# Nanobody mutations at the interface with a DUF2769 protein

The target is a DUF2769 domain-containing protein from Methanomicrobiales.

Target sequence: MIPATADVPPDTEENREICRKYCTICPTYKANHLEQHEPDVLFCTRGRSSCPDKKEVRCFCLGCELFLKYHLRLAYYCTKGR

Starting nanobody, numbered sequentially along the chain: EVQLLESGGGEVQPGGSLRLSCAASGFTLRDDSVHWYRQAPGKQREWVSTINFFGGILYASSVKGRFTISRDNAKNTLYLQMSSLRAEDTAVYYCAKDNWDAPYPEEFYYWGQGTLVTVKP

Co-folded model of the target and the binder:
């Protein structure tokens, strides 16, 4: 049994909009045009993008309020997933 | 060279106040996400507060309403005004800057040396 933790942001429209603020200026997001794929935001909750052959550039999630509040511990959720 | 130097720690009675400072060099505070973390004896380092690179201000729930983060961009200095201090706030306080090139969690931040805050029981 996997315990419920505070490490998983809920998938809500509010949290998707919070994430979108960081993603639209994120170098990795822009370089891979991740707005064109699903999931298009909130990768820390929803899993990695379906975009093929993703290139990692920089990760802006370290400053994201969801990352900080939920004590997330990985980078590059958009390319690597959880 | 990125450098962060904390000061202002000390002993205080419960309910008291302290202001911590973090002098930064090698980068411009305004252009980065900058943070306060703390580490109590025998515990993992815990996030306290952030000014993110959008200028948004965030607090951990345990300190919201009691702590205020601010910065002075002319002095390139980050502050943490602490009030209504409690015994559980006793910790070494660190200021931190994102390392945007870091691939691994242990490299995510540049850290200062820390300043000790002791709230007497």

All structures and outcomes here come from computational prediction, and none has been confirmed by experiment.

## CDR loops around target Tyr22 and Leu62

Trial 1 makes N52Y in CDR2 and F108Y in CDR3, and predicted binding is reduced. In the starting design, Asn52 hydrogen-bonds to target Tyr22, while Phe108 sits among target Leu62, Phe67, Arg73, Leu74 and Ala75. Tyrosine may be too bulky at 52, or its hydroxyl may suit the largely nonpolar site at 108 poorly. The variant cannot be placed reliably on the target, so both ideas are guesses. Neither mutation is kept.

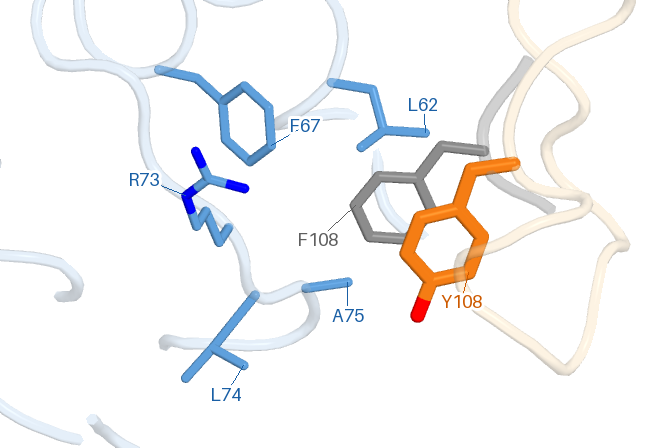
F108Y is laid onto the earlier design's pose beside target Leu62, Phe67 and Leu74, with the old side chain gray, the new one orange and target residues blue. These views use one predicted model apiece and draw its polar contacts as dashes; the text counts only contacts that most of the models share.

Trial 2 combines L29I and S33V in CDR1 with P103R in CDR3. Computed binding goes down, and the starting design stays. Leu29 and Pro103 have no lasting contact with the target, and Ser33 only grazes target Gly63. With the variant's placement uncertain, these contacts do not explain the loss.

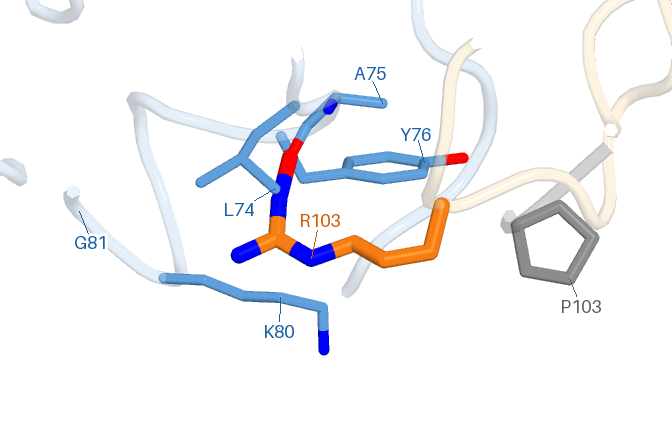
P103R is shown with target Leu74, Ala75, Tyr76, Lys80 and Gly81.

Trial 3, D98T in CDR3, is predicted to stabilize the complex. Both aspartate and threonine rest against target Leu62, but nearby binder Trp100 now also reaches target Leu62 and Gly63. Removing a charge beside a leucine plausibly lets the loop settle closer. This variant becomes the best design so far.

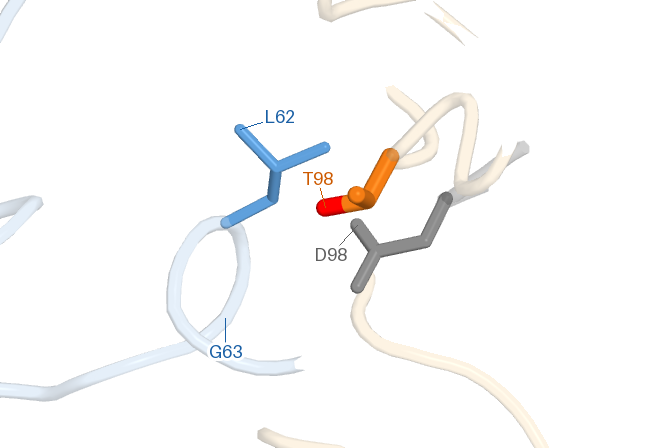
D98T is shown with target Leu62 and Gly63.

## CDR3 along target Arg73 and its neighbors

Trial 4 brings T50M in CDR2 together with P105E and F108I in CDR3, a set that is expected to hurt. Beforehand, Thr50 lies against target Leu68, Pro105 brushes target Arg73, and Phe108 occupies its nonpolar site. Glutamate could in principle pair with the arginine, but no dependable arrangement emerges to show this. Crowding at 50 or loss of the ring at 108 may contribute, and all three mutations are dropped.

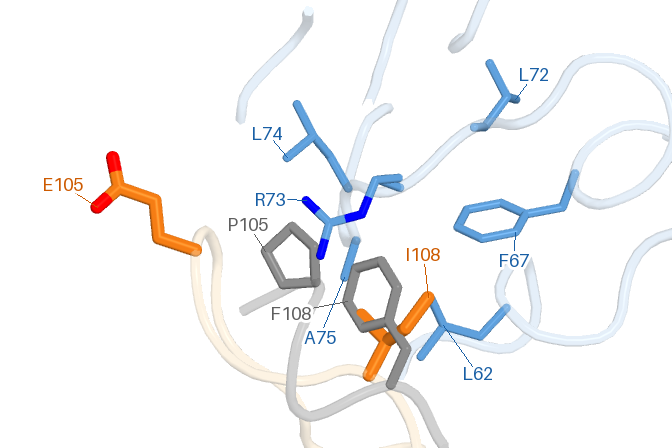
F108I and P105E are shown with target Leu62, Phe67 and Leu72 through Ala75.

With N52D, P103R and P105F in trial 5, predicted binding is improved. Asp52 preserves the hydrogen bond to target Tyr22. Arg103, unlike the proline, forms a salt bridge with target Glu56 and lies against Tyr76, although it also approaches the target's positive Lys80. Phe105 turns a glancing contact with target Arg73 into real packing, as a flat ring often can beside arginine. The new CDR3 contacts are a likely source of the gain, but no single mutation can be credited. All three carry forward.

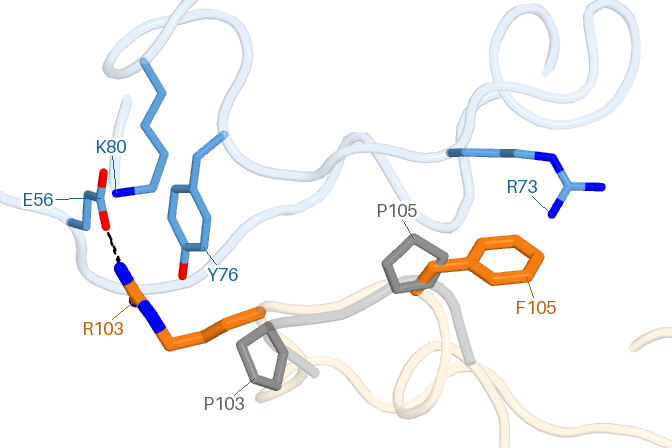
P103R and P105F are shown with target Glu56, Arg73, Tyr76 and Lys80.

Trial 6 makes T98F and R103L, and computed binding goes down sharply. Leucine cannot keep the salt bridge from Arg103 to target Glu56, and phenylalanine may be too large for the place where Thr98 meets target Leu62. The modelled complex is too uncertain to show either effect, and the pair is discarded.

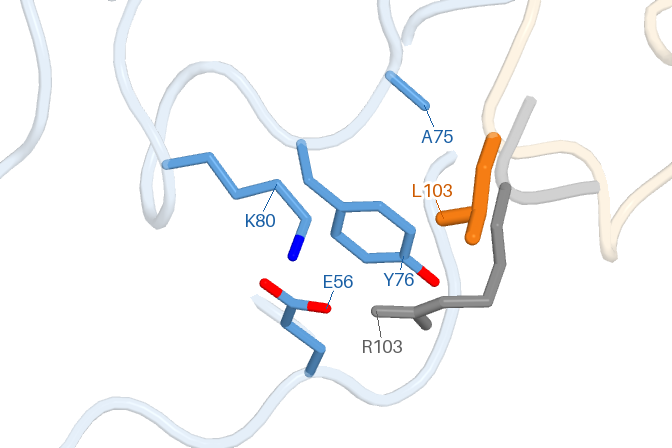
R103L is shown with target Glu56, Ala75, Tyr76 and Lys80.

Trial 7 pairs N99S with F108V and is predicted to be very harmful. Asn99 only skims target Leu62, whereas Phe108 has a broad footprint that valine is probably too small to cover. That points toward position 108, though the mutations come together and the new contacts cannot be established. Neither is retained.

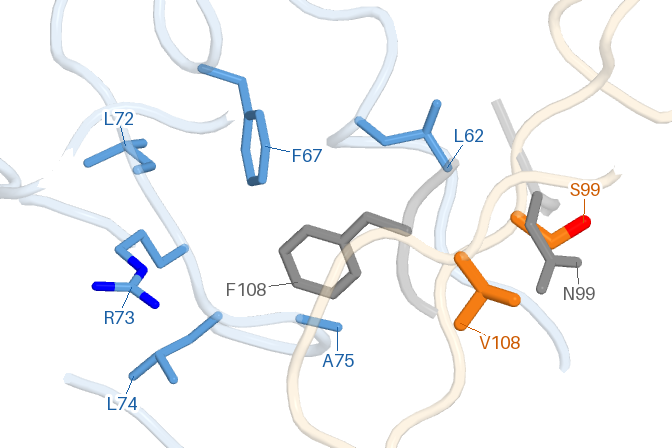
F108V and N99S are shown with target Leu62, Phe67 and Leu72 through Ala75.

## CDR2 and CDR3 from target Arg58 to Glu65

In trial 8, G56R in CDR2 and W100F in CDR3 are together expected to help. Gly56 has no persistent contact, while Arg56 forms a salt bridge with target Glu65, despite the like charge of target Lys21 nearby. Phe100 keeps the tryptophan's packing with target Phe60, Leu62 and Gly63, gives up Arg58, and gains a backbone-to-backbone hydrogen bond with target Cys59. The smaller ring may let the main chains approach each other. Both mutations join the best design so far, with their separate shares unknown.

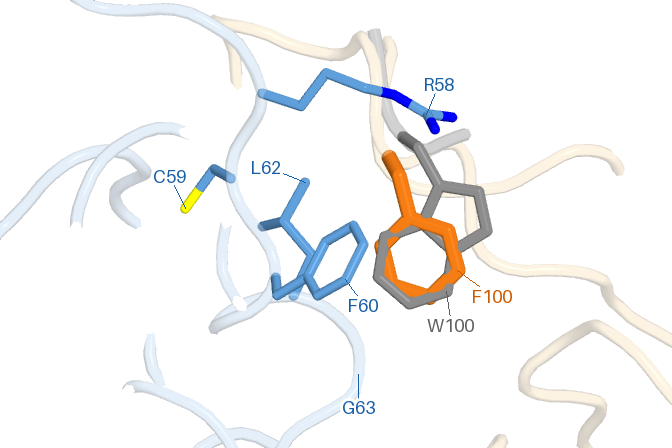
W100F is shown with target Arg58, Cys59, Phe60, Leu62 and Gly63.

Trial 9 introduces D101G and F105P in CDR3, which are predicted to destabilize the complex. Glycine loses the salt bridge between Asp101 and target Arg58, and proline hardly reaches target Arg73, where Phe105 packs. Either loss could account for the result, so Asp101 and Phe105 stay.

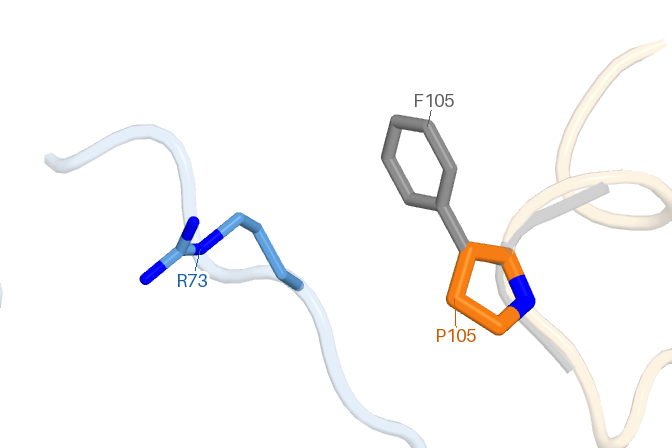
F105P is shown with target Arg73.

Trial 10, L58I in CDR2, leaves predicted binding essentially unchanged. Both isomers lean on target Glu65, suggesting that this contact cares little about where the side chain branches. The binder keeps Leu58.

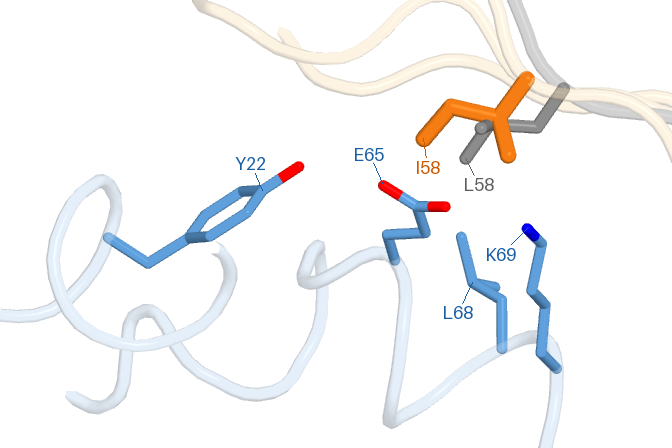
L58I is shown with target Tyr22, Glu65, Leu68 and Lys69.

## The surface around target Phe67 and Leu68

Trial 11 makes R103K and F108M, and predicted binding is reduced. Lysine retains the charge but holds neither the salt bridge to target Glu56 nor the packing with Tyr76, perhaps because it lacks arginine's reach and flat end group. Met108 covers much of the phenylalanine's site but misses target Ala75. Binder Phe100 also loses contact with target Leu62. Both mutations are set aside.

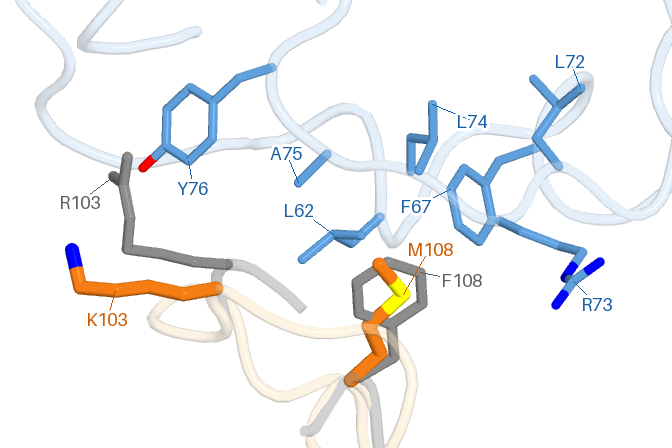
F108M and R103K are shown with target Leu62, Phe67 and Leu72 through Tyr76.

After T50S in CDR2 and Y109F in CDR3, in trial 12, computed binding goes up. Both positions face target Leu68. Serine loosens the contact that Thr50 makes there, while Phe109 packs against the leucine, where Tyr109 only brushes it and target Phe67. A fully nonpolar ring may suit this surface better, although the trial does not isolate it. The pair is carried forward.

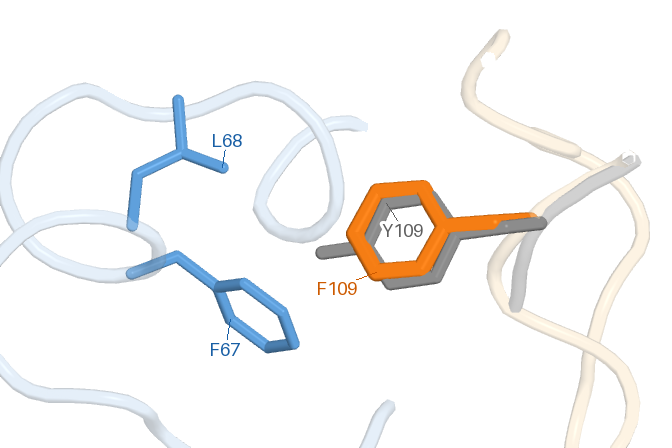
Y109F is shown with target Phe67 and Leu68.

Trial 13 tests F108V alone, and it is predicted to destabilize the complex severely. Valine still touches target Leu62 and Phe67 but no longer reaches Arg73, Leu74 or Ala75. The backbone hydrogen bond between binder Phe100 and target Cys59 also disappears, so the large ring appears both to fill its own site and to position the rest of CDR3. This mutation could be enough to explain trial 7. Phe108 stays.

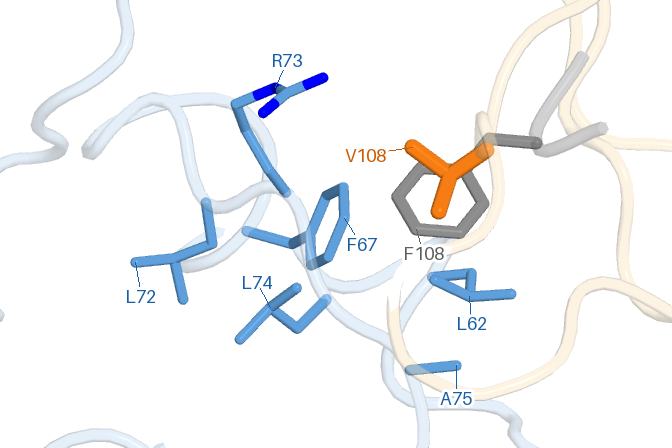
F108V is shown with target Leu62, Phe67 and Leu72 through Ala75.

## The loops beside target Phe60 and Arg58

Trial 14, F53I in CDR2, is predicted to be helpful. Phe53 contacts target Tyr22, Ile25 and Phe60, whereas Ile53 keeps only Phe60, and binder Phe100 loses its packing with target Leu62. These losses do not explain a gain, though the smaller side chain might fit with less strain. Ile53 enters the best design so far.

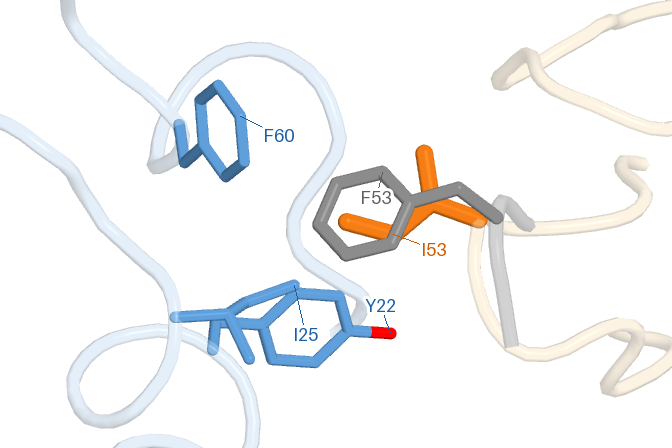
F53I is shown with target Tyr22, Ile25 and Phe60.

Trial 15 makes D101I, which is expected to hurt. Isoleucine lies against target Arg58 but cannot form the aspartate's salt bridge. Consistent with trial 9, this suggests that the charge pairing matters more than contact alone. Asp101 is retained.

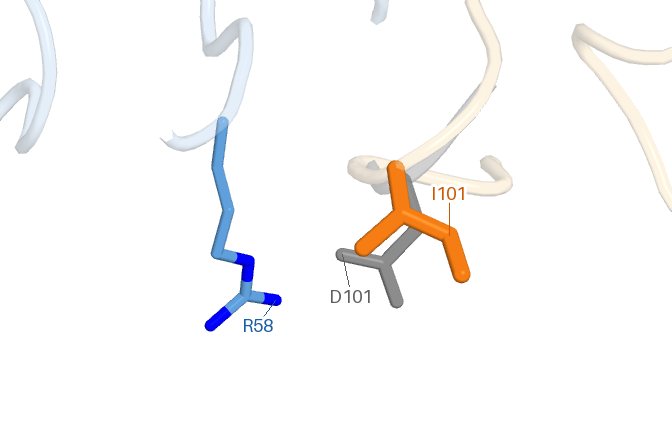
D101I is shown with target Arg58.

Trial 16 combines I53S and F105L, and computed binding goes down. Small, polar serine loses the contact with target Phe60, while Leu105 still rests on target Arg73. Lost nonpolar packing at 53 is the more visible explanation, but removing the ring at 105 may also have a cost. Neither mutation is adopted.

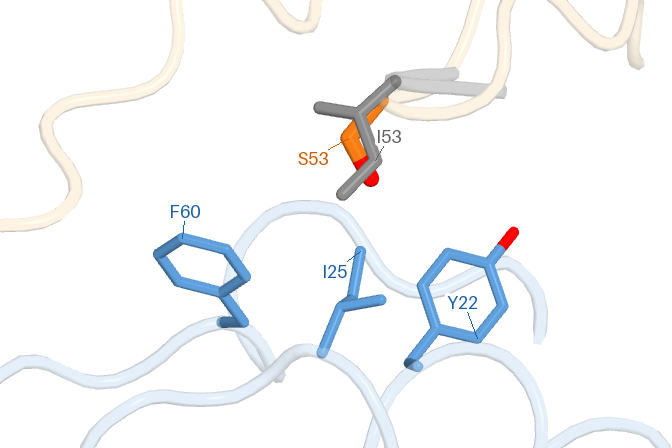
I53S is shown with target Tyr22, Ile25 and Phe60.

## The whole interface

The best design overall comes from trial 14 and carries T50S, N52D, F53I, G56R, D98T, W100F, P103R, P105F and Y109F. Its predicted binding is greatly improved over the start, and its interface is modelled with confidence.

Final sequence: EVQLLESGGGEVQPGGSLRLSCAASGFTLRDDSVHWYRQAPGKQREWVSSIDIFGRILYASSVKGRFTISRDNAKNTLYLQMSSLRAEDTAVYYCAKTNFDARYFEEFFYWGQGTLVTVKP

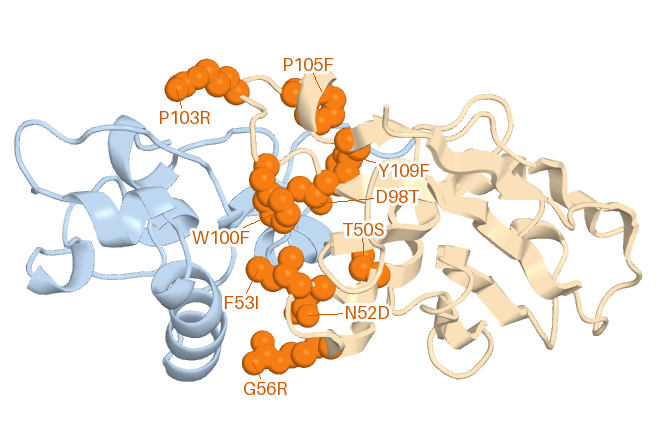
The final complex is shown with the target pale blue, the binder pale orange and the side chains that differ from the start as orange spheres.

The predictions favor a nonpolar core built mainly from CDR3. The clearest preference is phenylalanine at 108, spanning target Leu62, Phe67 and Arg73 through Ala75. Position 98 favors threonine over aspartate, and in the final complex it hydrogen-bonds to the backbone of target Leu62. Phenylalanines at 100, 105 and 109, each introduced alongside other mutations, meet target Phe60, Arg73 and Leu68 respectively. Binder His35 and Trp47 also cover that leucine.

Around this core, the predictions favor matched charges, with Asp101 facing target Arg58 and Arg103 facing target Glu56. In CDR2 they favor a medium-sized nonpolar residue at 53 and a hydrogen-bonding partner for target Tyr22 at 52, beside the packing of Phe54. The role of Arg56 is less certain, since the final complex has it against target Lys21 without the Glu65 salt bridge.

The changes most clearly worth avoiding are shrinking Phe108 to valine and removing the charge at 101. Replacing Arg103 or Phe105, adding bulk at 52 or 98, and placing serine at 53 also look unfavorable, though that evidence comes only from combined mutations.